Q: What is the target?

A: Bacterial ribosomal RNA large subunit methyltransferase E. The site spans helices and adjoining loops.

Q: Here is the target: MAYHRKNHFKVYQVKDKFFLKAKEEGYRARSAYKLKEILEKFKIISTGFNVLDLGSAPGSFLQVISRIVGPSGKVIGIDLKKIEPFSGKEALKNITTYTGDVFDVNYLNQILGTQKFDTVTSDLMPNTTGIKFLDHDNSVDLNIAALKITRRHLKRGGSALFKIFNSNELRRFLFDAKKIFKDVKSIKPAAVRATSKEIYIVCIGYLGSSTYTCK

And the starting 91-residue minibinder: MSFFKYASYKKRAKLLEILQEFLEKYKNSSSPNPKDGEKYEYVLGEIMLAAKRGQPEEVDRIYKNAMKLKGLSPEAKKLVEEFYKQVKKLM

A model of the two together, with the target as the first chain:
């Protein structure tokens, strides 16, 4: 017990850098810096864009996206957890949030209808079981489902971003994504902890539904 | 396009609930060594993966192989059998 506690203290010191920076710059979570790094490398979100963000709570991706798309664009966030309103110092007028299950097709149809977006971002994370290969497969399954939502709501030529565990099972997701996007890239942002298997997949140039039908 | 006929979200939620129950049952039982626990968790994970993918024949195969394992304790095998039966009822 004592040795494990000492190691945890050292890990906490490294983690505080991005946490403190997020607080200083007004972001709700350090994951804002994951997205900022991705968007510096891949220009998938621009001024005036309409963006759909899946798994948005607590809202750090929404803050980053809102500031980029500006008043001529908008971002819609959806999460099972309620996202606290953006007011006071956090006030941002181009964010809309919904509390619900992104995988409930009837719910999504109710709030989104046939609406299309320039970009879809997904920071979705499955509940972990502690059985590594199962958790990795669950991450892939979650993202294959998120890819189906993306196909329904992404404009032709649009881009998408998915958080996923880097594992042997990733090939199943890449197989599906490469069929419907011109380009599929991976990135592990510096703000992701070195010990984490978390990576992001950047999908560019959606080909549209006429090139592939997922039943 | 998925290669598997995946279980519905409701069924997967019930399967995960059963998995958590049986992981907990093992923790509360007498365990002869850490390797027994690792084998137990591996077997449950493999059954869960096959069930989630809609592969009842694969679930049966994994179960049969697990019951032949010499390094899995009799207590762990009893729990695997109970888990298997509950998973099969949902499939």
């Amino acid at each position: 017990m004592a040795y494990h506690r000492k190691n945890h203290f050292k890990v906490y010191q490294v983690k505080d850098k991005f946490f403190l920076k997020a607080k200083e710059e007004g972001y709700r979570a350090r994951s804002a810096y994951k997205l900022k790094e991705i968007l510096e490398k891949f220009k998938i979100i621009s001024t005036g864009f309409n963006v759909l963000d899946l798994g948005s709570a607590p809202g750090s991706f929404l803050q980053v996206i809102s500031r980029i798309v500006g008043p001529s664009g908008k971002v819609i966030g959806i999460d099972l957890k309620k996202i606290e309103p953006f007011s006071g110092k956090e006030a941002l007028k181009n964010i809309t949030t919904y509390t619900g299950d992104v995988f409930d097709v009837n719910y999504l149809n109710q709030i989104l209808g046939t609406q299309k977006f320039d970009t879809v971002t997904s920071d979705l994370m499955p509940n972990t079981t502690g059985i590594k290969f199962l958790d990795h497969d669950n991450s892939v399954d979650l993202n294959i489902a998120a890819l189906k939502i993306t196909r329904r709501h992404l404009k032709r030529g649009g881009s998408a971003l998915f958080k996923i565990f880097n594992s042997n099972e990733l090939r199943r997701f890449l197989f599906d994504a490469k069929k419907i996007f011109k380009d599929v890239k991976s990135i592990k942002p510096a703000a992701v902890r070195a010990t984490s298997k978390e990576i992001y997949i950047v999908c560019i140039g959606y080909l549209g539904s006429s090139t592939y039908t997922c039943k | 396009m998925s290669f598997f006929k995946y279980a519905s979200y409701k069924k997967r939620a019930k399967l995960l609930e059963i998995l958590q129950e049986f992981l907990e049952k093992y923790k509360n039982s007498s365990s002869p060594n850490p390797k027994d626990g690792e084998k137990y968790e591996y077997v449950l994970g493999e059954i869960m993966l096959a069930a989630k993918r809609g592969q009842p024949e694969e679930v049966d195969r994994i179960y049969k192989n697990a019951m032949k394992l010499k390094g899995l304790s009799p207590e762990a095998k009893k729990l695997v059998e109970e888990f298997y039966k509950q998973v099969k009822k949902l499939m």

How are candidates judged?

A: Against the parent, the best design so far. All structures and outcomes here are computed, not measured. Changes are always in the binder; residues numbered above 100 are the target's.

Q: What's glutamine in place of Leu19, which rests against Thr129, likely to do to binding?

A: Likely diminish it greatly. No reliable pose emerges, suggesting this contact needs a nonpolar side chain.

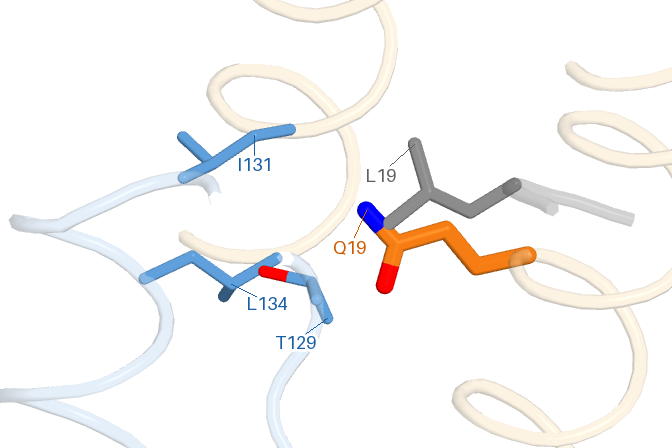
Glutamine (new, orange) in place of Leu19 (old, gray), near target Thr129, Ile131 and Leu134 (blue). Dashes in these pictures mark polar contacts in a single prediction; only those that persist from model to model count as bonds in the text.

Q: Phe3 lacks a steady contact, Glu46 touches Phe133, and Lys52 and Arg53 pair with Asp137. Do methionine, valine, tyrosine and tyrosine in their respective places improve or spoil binding?

A: They are predicted to spoil it badly, leaving no convincing pose. Losing positive charge beside an acidic helix may contribute.

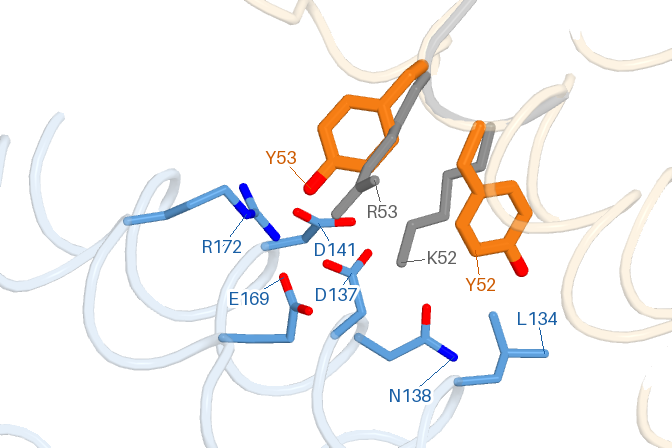
Tyrosines in place of Lys52 and Arg53, overlaid near Asp137 and Asp141.

Q: Can tyrosines in place of Leu23 and Glu46, with lysine in place of Leu49, be considered beneficial? The originals touch Ile131, Phe133 and Asp137, respectively.

A: No, they are predicted to be detrimental. Lys49 pairs with Asp137 and Tyr46 meets Phe133, but the binder shifts, Tyr23 misses Ile131 and Lys52 loses its salt bridges, perhaps outweighing the gains.

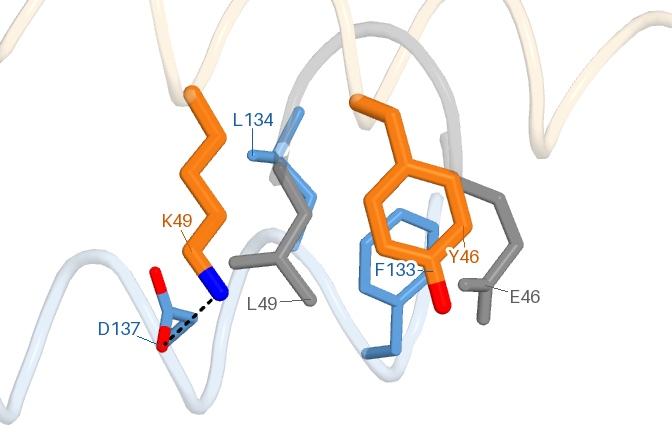
Lysine in place of Leu49 and tyrosine in place of Glu46, near Phe133 and Asp137.

Q: Met48 touches Leu134, Leu49 touches Asp137, and Lys52 bonds with Asp137, Asn138 and Asp141. How do alanine, valine and arginine in their respective places affect the bound state?

A: The modelled complex is destabilised. Val49 adds Leu134 and Arg52 keeps Asp141, but Ala48 scarcely reaches Leu134 and Leu19 shifts off Thr129. Poorer packing may be responsible.

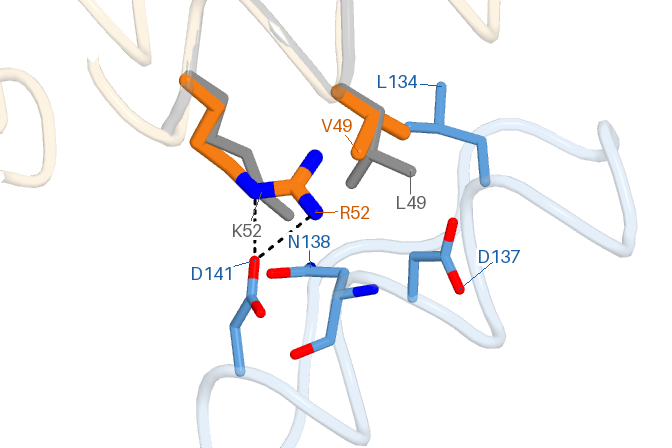
Arginine in place of Lys52 and valine in place of Leu49, near Leu134 and Asp141.

Q: Ser2 has no steady partner, Tyr9 touches Phe103, Gly45 grazes Ile131, Phe133 and Leu134, and Glu46 meets Phe133. What are asparagine, methionine, tryptophan and tyrosine in their respective places likely to do?

A: Likely weaken binding severely, with no dependable pose. Crowding by tryptophan is one possible cause.

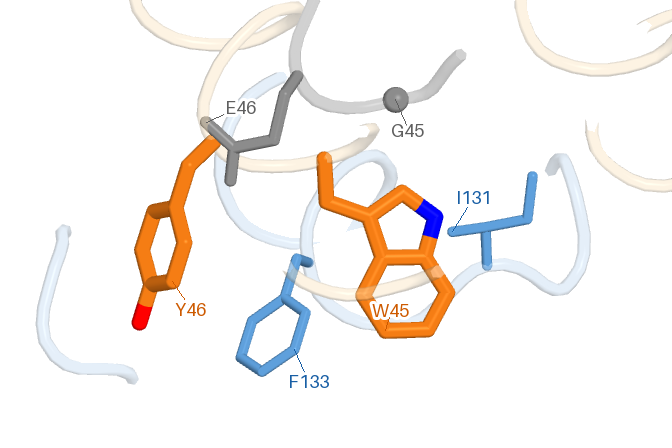
Tryptophan in place of Gly45 and tyrosine in place of Glu46, near Ile131 and Phe133.

Q: Does phenylalanine alone in place of Gly45, beside that hydrophobic patch, improve or spoil binding?

A: It is predicted to spoil it badly. The binder finds no clear placement, probably because the ring prevents close approach.

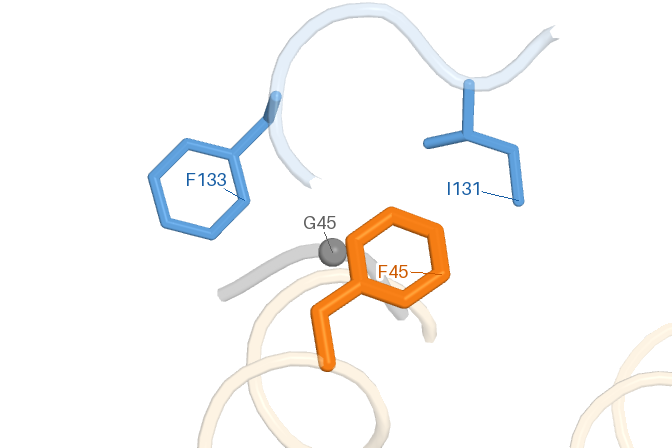
Phenylalanine in place of Gly45, near Ile131 and Phe133.

Q: Are valines in place of Gly45 and Met48, methionine in place of Glu46 and proline in place of Arg53 beneficial? The first three face that patch; Arg53 pairs with Asp137 and Glu169.

A: No, they are predicted to be very detrimental, yielding no credible pose. Valine may crowd position 45, and proline may distort the helix.

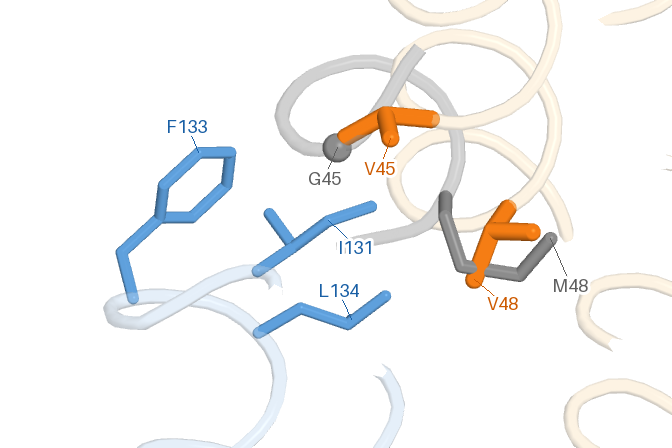
Valines in place of Gly45 and Met48, near Ile131, Phe133 and Leu134.

Q: How does methionine alone in place of Gly45, which skims the patch, affect the bound state?

A: The computed complex is greatly destabilised, without a settled pose. Even a flexible side chain seems too large.

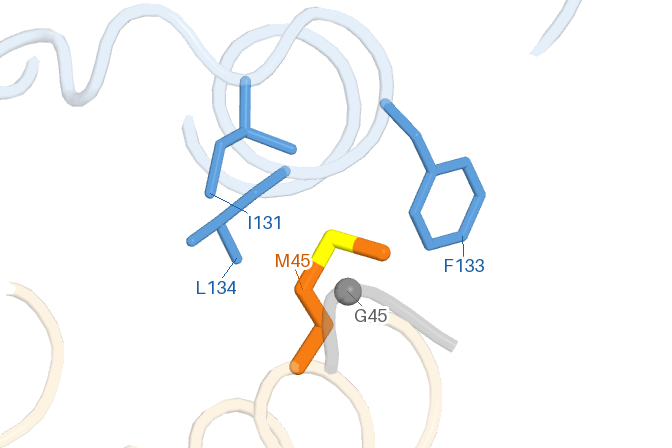
Methionine in place of Gly45, near Ile131, Phe133 and Leu134.

Q: What's aspartate in place of Leu19, Thr129's partner, likely to do to binding?

A: Likely diminish it greatly, with no trustworthy pose. As with glutamine, burying a polar group is probably costly.

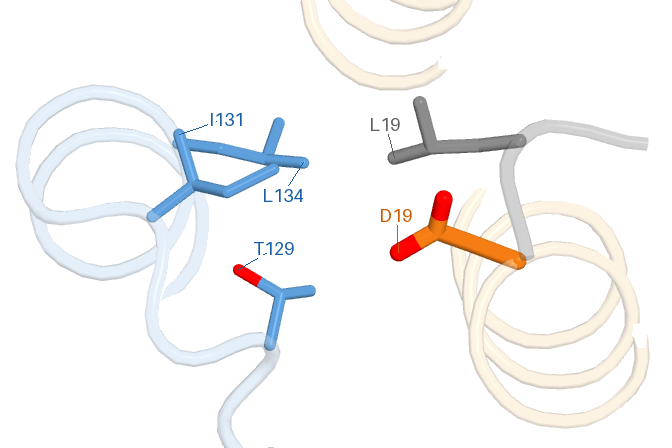
Aspartate in place of Leu19, near Thr129, Ile131 and Leu134.

Q: Does histidine in place of Leu16, which only brushes Thr129, improve or spoil binding?

A: It greatly improves predicted binding, and this candidate becomes the parent. His16 settles against Thr129 and the binder shifts: Tyr6 reaches Phe103, Tyr9 moves to target Leu80, and Arg12 pairs with Asp101. This seating apparently outweighs Lys52's lost salt bridges.

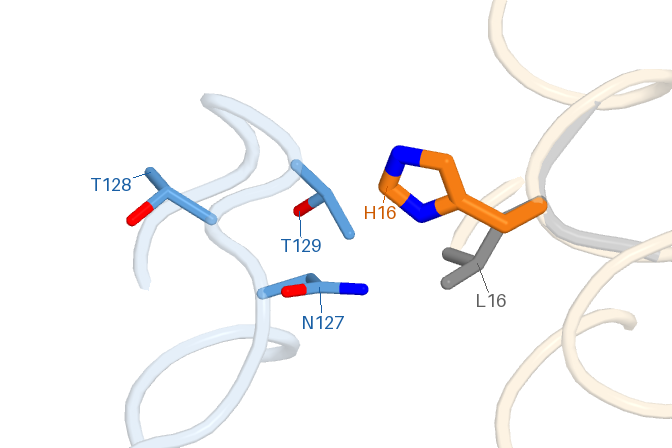
Histidine in place of Leu16, near Asn127, Thr128 and Thr129.

Q: Ser2 grazes Lys148, Phe3 grazes Lys215, and Asp36 has no steady contact. Are asparagine, tyrosine and glutamate in their respective places beneficial?

A: No, predicted binding suffers. Asn2 hydrogen-bonds to Asp176, while the other two make little or no contact. Arg12 loses Asp101 and Phe103, which may explain the decline.

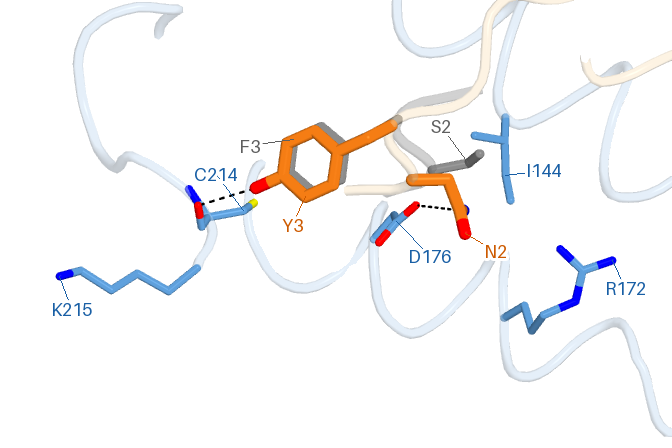
Asparagine in place of Ser2 and tyrosine in place of Phe3, near Asp176 and Lys215.

Q: Tyr9 touches target Leu80, Leu23 touches Ile131, and Lys52 now grazes Asn138. How do alanine, lysine and arginine in their respective places affect the bound state?

A: The modelled complex is stabilised, and all three carry forward. Ala9 meets Asp101, Lys23 keeps Ile131 while hydrogen-bonding to Thr129's backbone, and Arg52 hydrogen-bonds to Asn138. These bonds plausibly help, though no change is isolated.

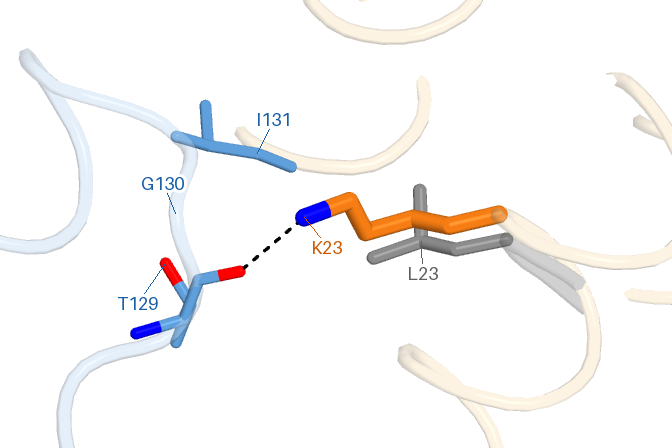
Lysine in place of Leu23, near Thr129, Gly130 and Ile131.

Q: Arg12 contacts Asp101 and Phe103, while His16 and Leu19 line the Thr129 loop. What are tyrosine, phenylalanine and methionine in their respective places likely to do?

A: Likely diminish binding sharply. Phe16 and Met19 still touch the loop, but Tyr12 turns to Asn138. Losing the Asp101 salt bridge and Tyr6's hold on Phe103 may matter.

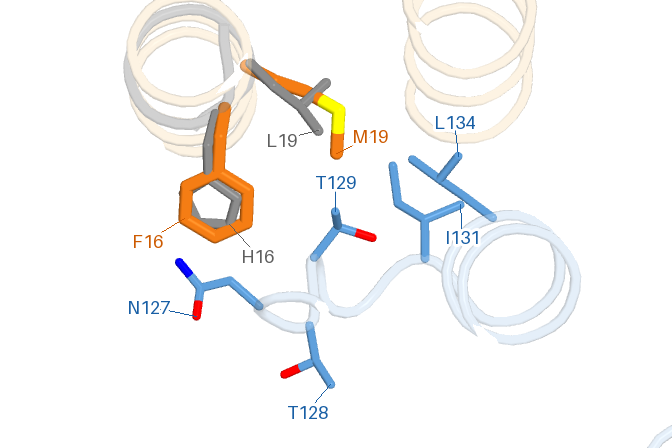
Phenylalanine in place of His16 and methionine in place of Leu19, near Thr129 and Ile131.

Q: Does glutamate in place of Lys10, which has no steady target contact, improve or spoil binding?

A: Seemingly neither, in the prediction, so the parent stays. Glu10 also lacks a partner, probably making its charge unimportant.

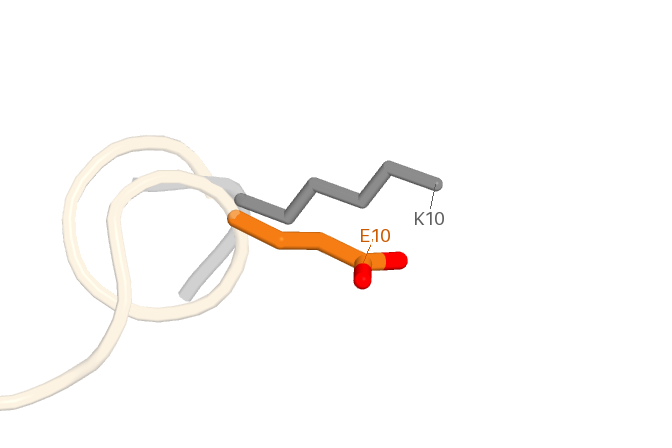
Glutamate in place of Lys10, with no target residue nearby.

Q: Ser2 lacks a steady partner, Phe3 grazes Lys148, Gln20 hydrogen-bonds to Thr129's backbone, and Glu46 touches Phe133. Are glutamate, asparagine, methionine and lysine in their respective places beneficial?

A: Yes, predicted binding improves, and all four are kept. Glu2 pairs with Arg172 and makes a backbone hydrogen bond to Lys148, despite nearby Asp176's like charge. Asn3 makes only glancing contact, Met20 lies against Thr129, and Lys46 retains Phe133. Better charge matching may help, but the credit belongs to the set.

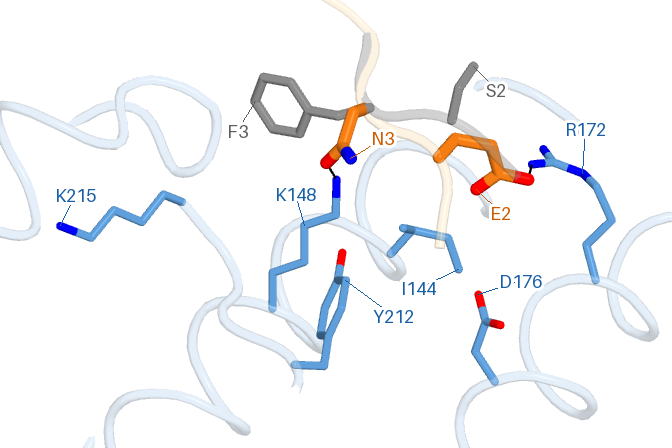
Glutamate in place of Ser2 and asparagine in place of Phe3, near Lys148, Arg172 and Asp176.

Q: Which design is best overall?

A: That candidate, with a confidently modelled interface and far better predicted binding than the start: MENFKYASAKKRAKLHEILMEFKEKYKNSSSPNPKDGEKYEYVLGKIMLAARRGQPEEVDRIYKNAMKLKGLSPEAKKLVEEFYKQVKKLM

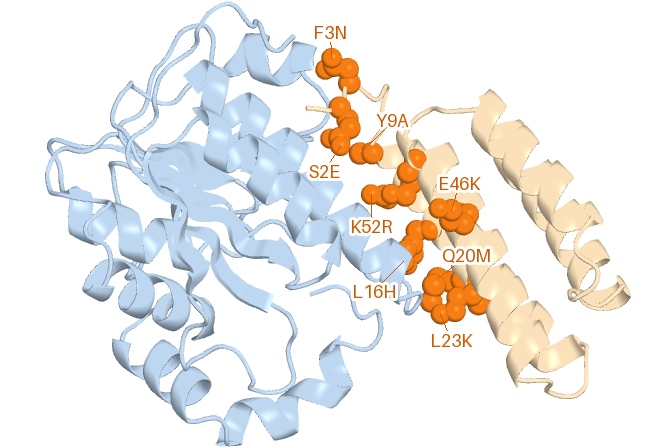
The final complex, target pale blue and binder pale orange, with changed side chains as orange spheres.

Q: What does this target want from a binder?

A: The predictions favor a close fit along the Thr129 loop: histidine at 16, the clearest single gain, and leucine at 19, with Met20 and Lys23 alongside. The Ile131, Phe133 and Leu134 patch appears to suit tiny Gly45 surrounded by the larger, hydrophobic Tyr42, Met48 and Leu49.

Around that core, they favor aromatic Tyr6 against Phe103 and complementary polar partners: Arg12 for Asp101, Arg52 for Asn138, Arg53 for Asp137 and Asp141, and Glu2 for Arg172, though none is tested alone. They argue against glutamine or aspartate at 19 and bulk at 45.